Engineer: The target is a Bro-N domain-containing protein from Gammaproteobacteria. Its mostly helical site mixes leucines and isoleucines with charged side chains, so a binder has to cover greasy surface without stranding charges away from water.

The target sequence is MKSTPTLSFVFEGERVRSLLIDGEPWFVGRDVAQVLGYAKPENAIGRHCKGPLKRGIPTLGGIQEMAVIAERDVYRLIFSSKLPSAERFEEWVVSEVLPSIRKRGIYLEGQQQIRAELLDALAENIREKALPALREFDRRTEHLHWLALNNPQEHERRYQLAVDEVALDYDLPRSLVEALTRHGMSVITAA

The starting 64-residue minibinder is MSKGEEFIMAFILDPETQKEFLSPEAYKEILEWILKQLKKLQETSPDPEEYQELIEQIEALIKQ

Here is the predicted structure of the unmutated complex.
């Protein structure tokens, strides 16, 4: 899952309706395109988005079928927008957020006001605590993918047991271990 | 490419999005753990006051 830490910068003061589809964030495409200054929102969605869906969205006039777009299509609209806030968002991502993530492993909202040394120390401490646990989790579970094909219920039971054991062994919150291993997919578990 | 830290940092960087994927209880538990690590770093710092603004930002996220 890609982070969207600065969508609020682009959409500040504007309402963009959202929903979850299969656990993923989706957004009403017209709302996004309107906020980003597209004169013809439906045309912009058709030109820049690759996977819009139709969903019934509550309105004051009742439920209306509307295009919804995944987070990745929101970025496609942002990066094609001429709106100054969208251009500032793009510049901020490429000049501050991505370099900070590469260098320190973290970026916090308002980070440019926080000394880089503090962020480096926090990132290092988190790595020291979490990475060994993730490596041990990977070691304990690497064989389970075959079980997912043959017995998904047993696979889930063993997954939960591994989360519990690693959390206990490494003195981490269970919720942290589960979030890192289930919601962070290949990027997080590549360690 | 990315390491497990990218998910942790995305969790910190965009709490509204992470709240859509985690229960409120799970989100707060993770932030409290992060706050605990940050306070430990503060205790060993030659200038503990440098950490105070970040600590307050994390505490505000927990109260939401």
């Amino acid at each position: 899952m890609k982070s969207t830490p600065t969508l609020s910068f682009v959409f500040e003061g504007e309402r963009v309706r959202s929903l979850l589809i299969d656990g993923e964030p989706w957004f009403v495409g017209r709302d996004v395109a309107q906020v980003l200054g597209y004169a013809k929102p439906e045309n912009a969605i058709g030109r820049h988005c690759k996977g819009p869906l139709k969903r019934g969205i509550p309105t004051l006039g009742g439920i209306q079928e509307m295009a919804v777009i995944a987070e990745r299509d929101v970025y496609r609209l942002i990066f094609s927008s001429k709106l100054p806030s969208a251009e500032r968002f793009e510049e901020w991502v490429v000049s501050e957020v991505l370099p900070s993530i590469r260098k320190r492993g973290i970026y916090l909202e308002g980070q440019q006001q926080i000394r880089a040394e503090l962020l480096d120390a926090l990132a290092e401490n988190i790595r020291e605590k979490a990475l060994p646990a993730l490596r041990e989790f990977d070691r304990r579970t690497e064989h389970l993918h075959w079980l997912a094909l043959n017995n998904p219920q047993e696979h889930e039971r063993r997954y939960q047991l591994a989360v519990d054991e690693v959390a206990l062994d490494y003195d981490l919150p269970r919720s942290l271990v589960e979030a890192l291993t289930r919601h962070g997919m290949s990027v997080i578990t590549a360690a | 490419m990315s390491k497990g830290e990218e998910f942790i940092m995305a969790f910190i960087l965009d709490p509204e999005t992470q709240k859509e994927f985690l229960s409120p209880e799970a989100y707060k538990e993770i932030l409290e753990w992060i706050l605990k690590q940050l306070k430990k770093l503060q205790e060993t710092s030659p200038d503990p006051e440098e950490y105070q603004e970040l600590i307050e930002q994390i505490e505000a996220l927990i109260k939401q």

Analyst: Structures and outcomes alike are computed, with a prediction rather than an assay behind each verdict. Each variant is compared with the parent sequence, the best design so far.

Engineer: What does p.Asp14Val do, in the loop after the binder's first helix?

Analyst: Predicted affinity is essentially unchanged, so the parent sequence stays. Asp14 only grazes target Thr4 and Pro5. The variant cannot be placed reliably, leaving valine's contacts unknown.

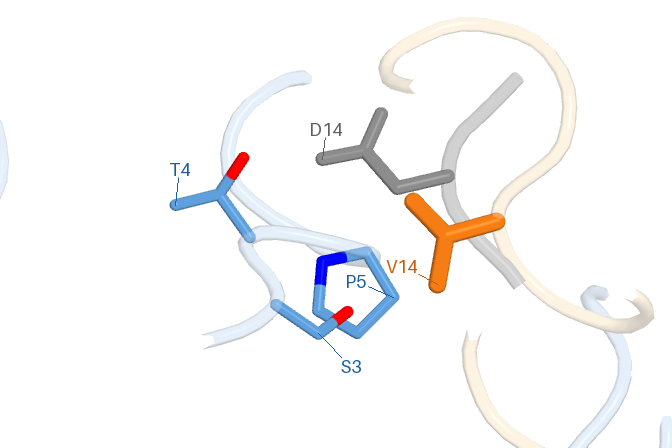
The p.Asp14Val edit near target Ser3, Thr4 and Pro5, with the old side chain gray, the new one orange and target residues blue. These views use one predicted model apiece and draw its polar contacts as dashes; only those that persist from model to model count as bonds in the text.

Engineer: And reversing a charge in helix 1, with p.Glu5Lys?

Analyst: Predicted affinity increases, and the edit is kept. Glu5 forms a salt bridge with target Arg127 and touches Leu131. In a shifted pose, Lys5 pairs with target Asp120 and lies against Leu119. Its long hydrocarbon stem and positive tip plausibly suit that adjoining leucine and acid.

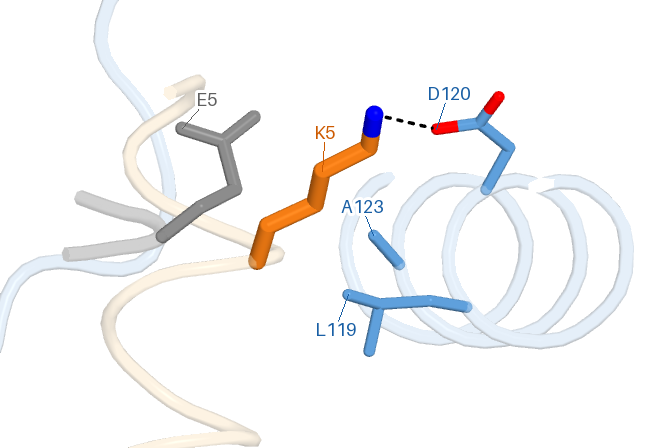
The p.Glu5Lys edit with target Leu119, Asp120 and Ala123.

Engineer: What about p.Trp33Leu, in helix 3?

Analyst: It is predicted to bind far more weakly and is dropped. Trp33 spans target Ile126, Lys129, Leu172, Pro173 and Leu176. The variant has no dependable pose, but leucine is probably too small to bridge those two stretches of the target.

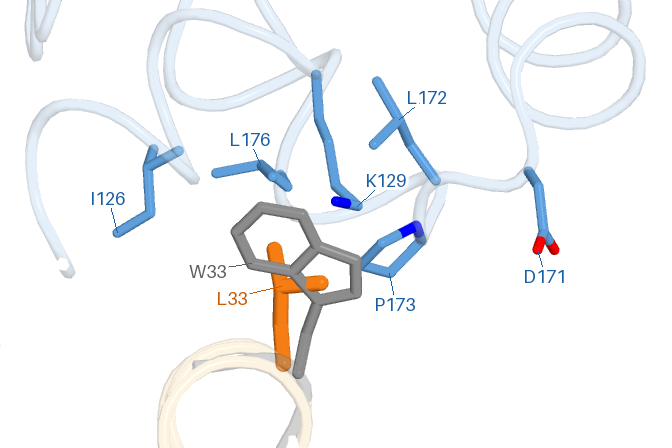
The p.Trp33Leu edit among target Ile126, Lys129, Leu172, Pro173 and Leu176.

Engineer: How does p.Ile12Asp/p.Ala26Glu/p.Ile34Val fare, across helices 1 and 3?

Analyst: The predicted effect is negative, so none is retained. Ile34 touches target Leu122 and Ile126, while the shorter valine reaches only Leu122. Glu26 meets target Ser175 more fully than alanine does, but brings a like charge near Glu178. Position 12 has no stable contact either way. The pose moves, separating binder Ile8 from target Ala123 and binder Met9 from target Leu119. Lost packing and repulsion could both contribute.

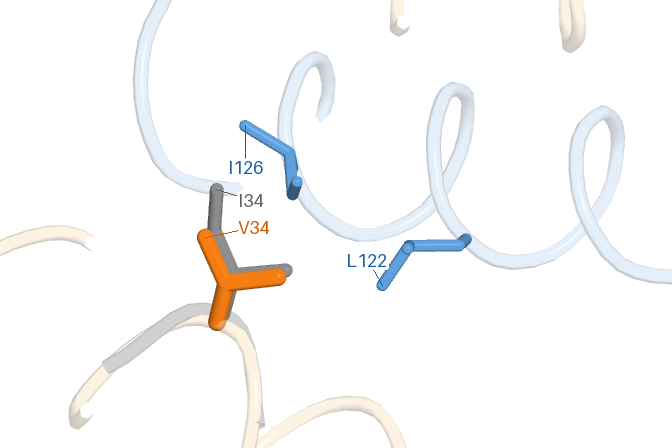
The p.Ile34Val edit beside target Leu122 and Ile126.

Engineer: What happens with p.Lys3Tyr, early in helix 1?

Analyst: It is expected to hurt binding, and Lys3 stays. Lysine rests on target Thr189, whereas tyrosine meets Leu134, Gly184 and Val187 and hydrogen-bonds to the Leu180 backbone. The pose shifts, and the added contacts do not explain the decline.

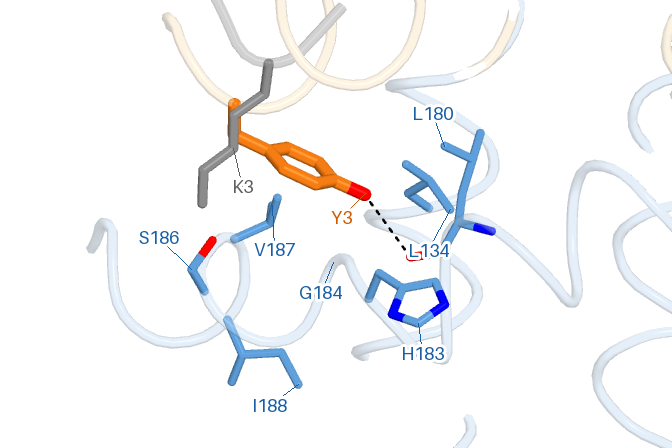
The p.Lys3Tyr edit with target Leu134, Leu180, Gly184 and Val187.

Engineer: And p.Trp33Met, a flexible side chain in helix 3?

Analyst: Predicted affinity decreases sharply, so tryptophan remains. No trustworthy placement emerges. Methionine is hydrophobic, but presumably cannot replace the broad, rigid ring lying between target Ile126 and Leu176.

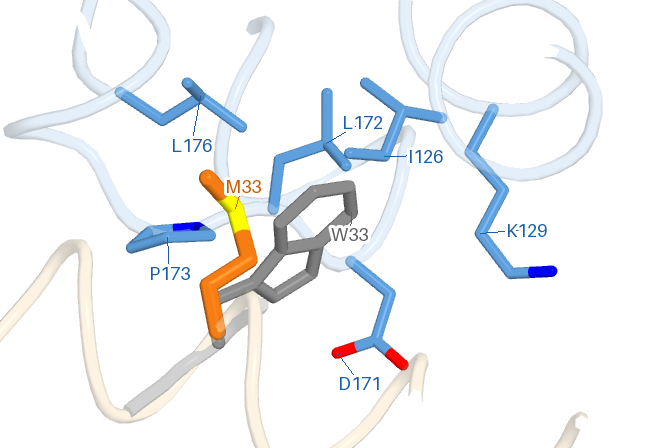
The p.Trp33Met edit among target Ile126, Lys129, Leu172, Pro173 and Leu176.

Engineer: What about p.Ile8Val/p.Ile34Leu/p.Leu38Glu, in helices 1 and 3?

Analyst: The set is predicted to impair binding severely and is discarded. All three original residues touch target Leu122. Ile34 also reaches target Ile126, and Ile8 covers Leu119, Ala123 and Ile126. The new contacts are uncertain. Trimming and reshaping this nonpolar cluster while adding a charge probably disrupts it, though no single edit can be blamed.

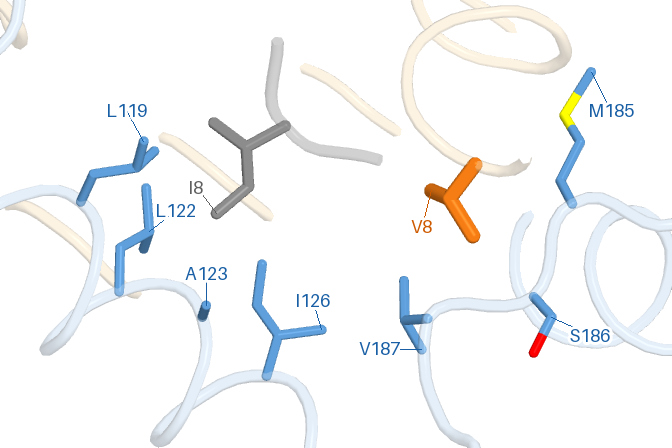
The p.Ile8Val edit near target Leu119, Leu122, Ala123 and Ile126.

Engineer: How does p.Leu54Val do, in helix 4?

Analyst: This variant is predicted to bind more weakly, so leucine stays. Leu54 has no consistent target partner, and valine just brushes target Leu118 in an altered pose. The contacts explain little, although valine's lower helix propensity might matter.

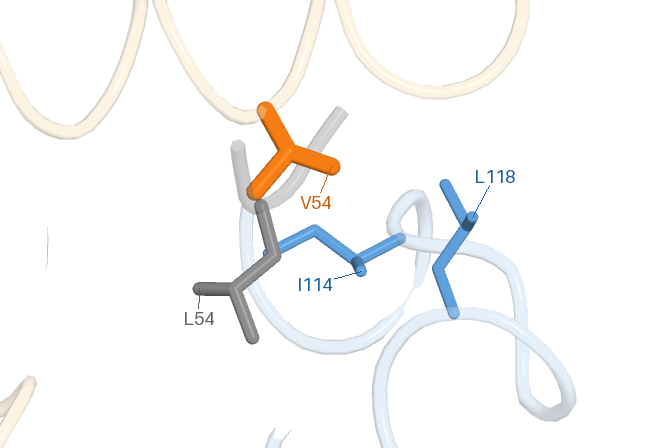
The p.Leu54Val edit beside target Ile114 and Leu118.

Engineer: And p.Leu13Met/p.Glu29Met/p.Leu54Thr, in helices 1, 3 and 4?

Analyst: The predicted effect is strongly negative, and the parent sequence stands. Glu29 lies against target Pro173 and hydrogen-bonds to Ser175, while binder Leu13 and Leu54 lack stable contacts. The variant's pose is unresolved. Losing that hydrogen bond is one possible cost, but the other edits could disturb the binder's own helices.

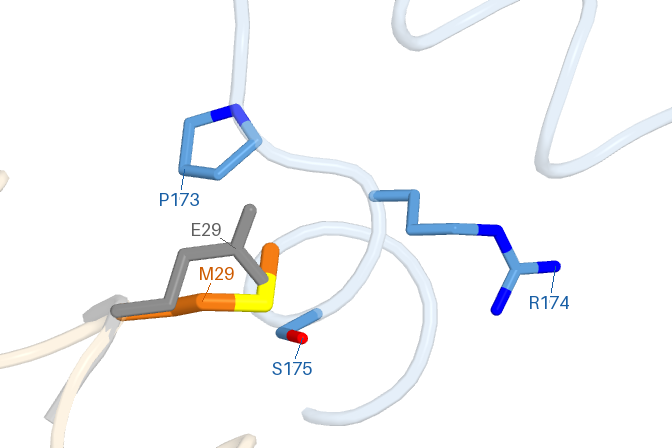
The p.Glu29Met edit with target Pro173, Arg174 and Ser175.

Engineer: What comes of p.Gly4Met/p.Lys5Arg/p.Thr44Glu, in helices 1 and 3?

Analyst: It is predicted to bind more tightly and becomes the parent sequence. Gly4 only skims target Ala123 and Val187, whereas Met4 settles against Ala123, Ile126 and Arg127. Arg5 keeps the salt bridge to target Asp120 and the Leu119 contact, and position 44 stays off the interface. As the pose adjusts, binder Phe7 gains target Leu176 and binder Gln37 gains target Ile126. Methionine filling vacant space is a plausible reason, but it is not tested alone.

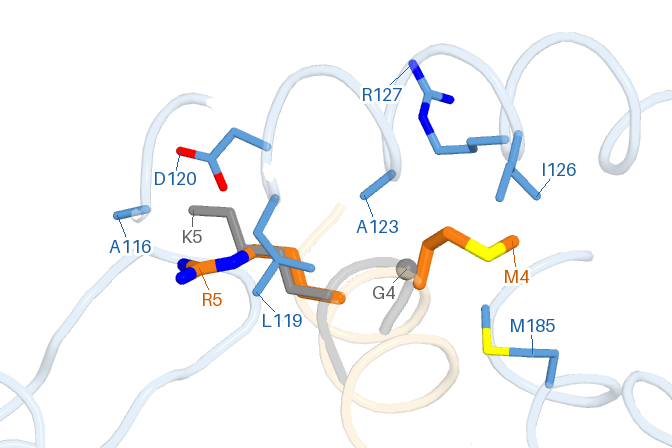
The p.Gly4Met/p.Lys5Arg edits with target Leu119, Asp120, Ala123, Ile126 and Arg127.

Engineer: What does p.Ile12Tyr do in helix 1?

Analyst: Predicted affinity decreases, and the edit is left behind. Ile12 lightly touches target Gln111 and Ile114. Tyrosine leans more fully on Ile114, but binder Ile34 and Gln37 both lose target Ile126. The local gain seems to cost packing elsewhere.

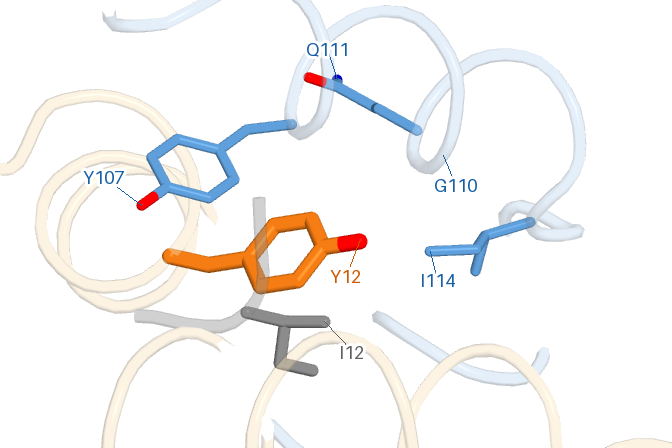
The p.Ile12Tyr edit near target Tyr107, Gln111 and Ile114.

Engineer: And p.Leu13Gln/p.Asp14Ser/p.Leu38Lys, in helix 1, the following loop and helix 3?

Analyst: Together they are expected to hurt binding greatly, so none is kept. Leu13 now contacts target Tyr107, Leu108, Gln111 and Ile114, Asp14 grazes target Leu7, and Leu38 covers target Leu122. The variant cannot be positioned with confidence. A charge facing Leu122 is again a suspect, though again mixed with other edits.

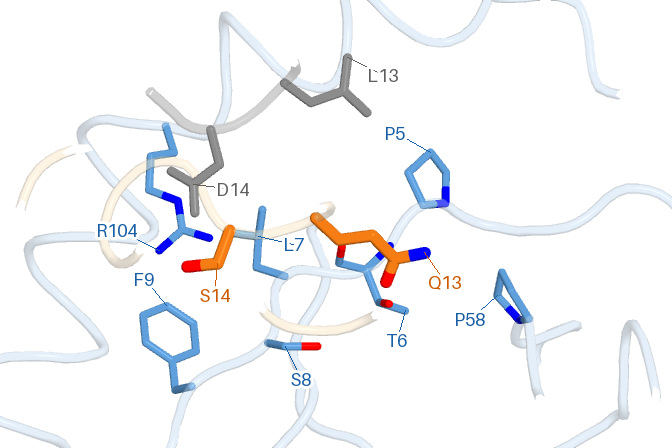
The p.Leu13Gln/p.Asp14Ser edits with target Pro5, Leu7, Phe9 and Arg104.

Engineer: What about a smaller side chain in helix 1, p.Ile12Ala?

Analyst: It is predicted to impair binding greatly, and Ile12 stays. Alanine loses the light contacts with target Gln111 and Ile114. The pose changes: binder Ile34 gains target Leu122, but Gln37 loses target Ile126 and Leu41 loses target Asn125. Since both larger and smaller replacements fare worse, isoleucine may help position the binder's helices.

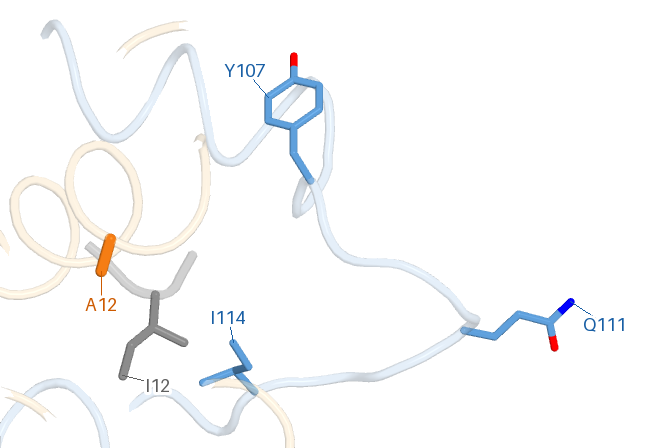
The p.Ile12Ala edit near target Tyr107, Gln111 and Ile114.

Engineer: How does p.Thr17Asp/p.Trp33Val/p.Leu61Phe fare, in helices 2, 3 and 4?

Analyst: Predicted affinity decreases steeply, and the set is dropped without a reliable pose. Neither Thr17 nor Leu61 consistently touches the target. Removing the ring that spans target Ile126 and Leu176 is the likeliest cause, given the single edits at binder position 33.

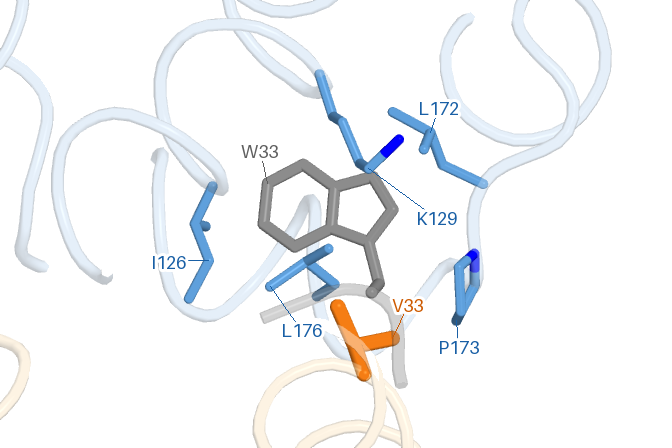
The p.Trp33Val edit among target Ile126, Lys129, Leu172, Pro173 and Leu176.

Engineer: And p.Pro15Met, at the start of helix 2?

Analyst: The predicted effect is negative, so proline remains. Neither side chain has a lasting target contact, yet the pose moves. Binder Met4 and Gln37 lose target Ile126, and Phe7 loses target Leu176. Proline's constrained backbone may help orient the neighbouring helices.

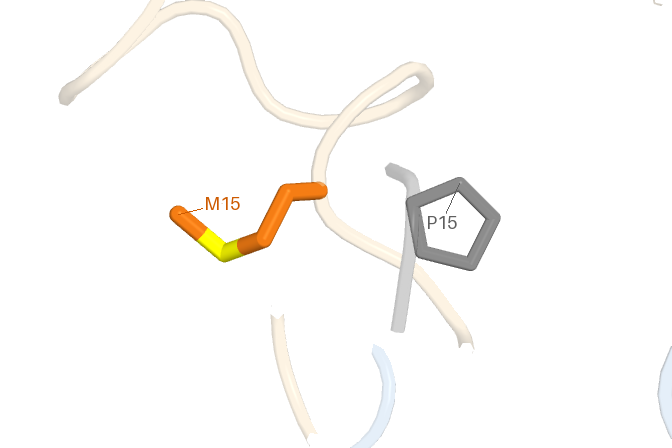
The p.Pro15Met edit, with no target residue near enough to draw.

Engineer: What about p.Leu13Lys/p.Trp33Tyr/p.Asp47Lys, in helix 1, helix 3 and the loop after it?

Analyst: The combination is predicted to improve binding and is carried forward. Tyr33 retains target Ile126, Leu172, Pro173 and Leu176, though not Lys129, suggesting that another aromatic ring can serve here. Lys13 gives up leucine's contacts, and position 47 has no regular partner before or after. In the shifted pose, binder Met4, Leu22 and Glu50 gain target Leu180, Ala179 and Ile114, respectively. Binder Ile8 and Ile34 lose target Ile126, and Phe21 loses target His183. No single edit can take the credit.

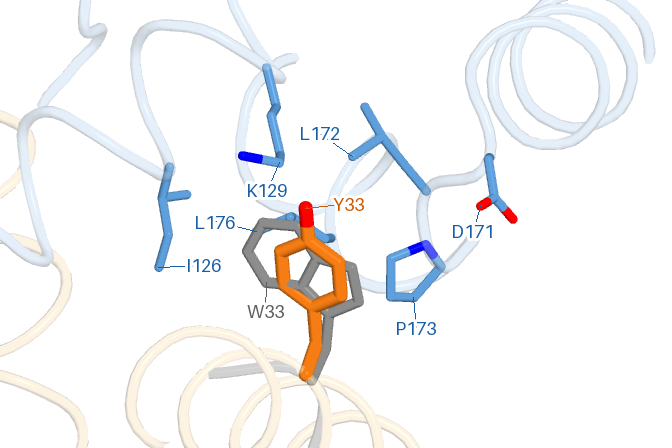
The p.Trp33Tyr edit among target Ile126, Lys129, Leu172, Pro173 and Leu176.

Engineer: Which design is best overall?

Analyst: That one, which has a confidently modelled interface and is predicted to bind far more tightly than the start. It carries p.Gly4Met/p.Glu5Arg/p.Leu13Lys/p.Trp33Tyr/p.Thr44Glu/p.Asp47Lys.

Its sequence is MSKMREFIMAFIKDPETQKEFLSPEAYKEILEYILKQLKKLQEESPKPEEYQELIEQIEALIKQ

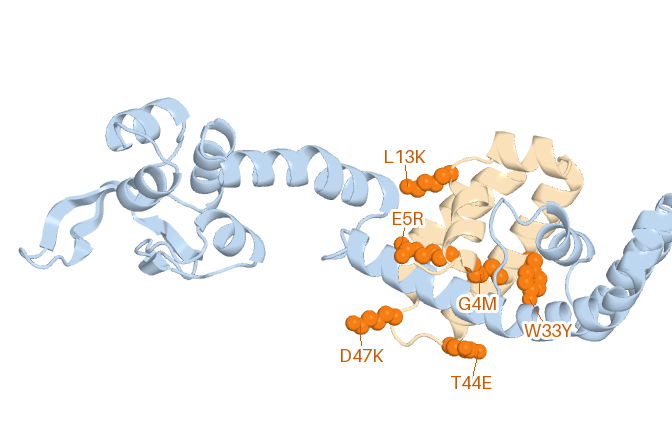
The final complex, with the target pale blue, the binder pale orange and side chains that differ from the start as orange spheres.

Engineer: So what does this target want from a binder?

Analyst: The predictions favor an aromatic ring at binder position 33, against target Ile126, Leu172, Pro173 and Leu176, and a positive side chain at position 5, paired with target Asp120. In the favored design, binder Met4, Phe7, Ile8, Leu38 and Leu41 supply nonpolar cover around target Leu122, Ala123 and Leu180, while binder Glu29 hydrogen-bonds to target Ser175.

They also favor keeping binder Lys3, Ile12, Pro15 and Leu54, despite their sparse or absent contacts. They disfavor nonaromatic replacements at position 33 and, less certainly because those edits come in groups, a charge at position 38 or an acid near target Glu178.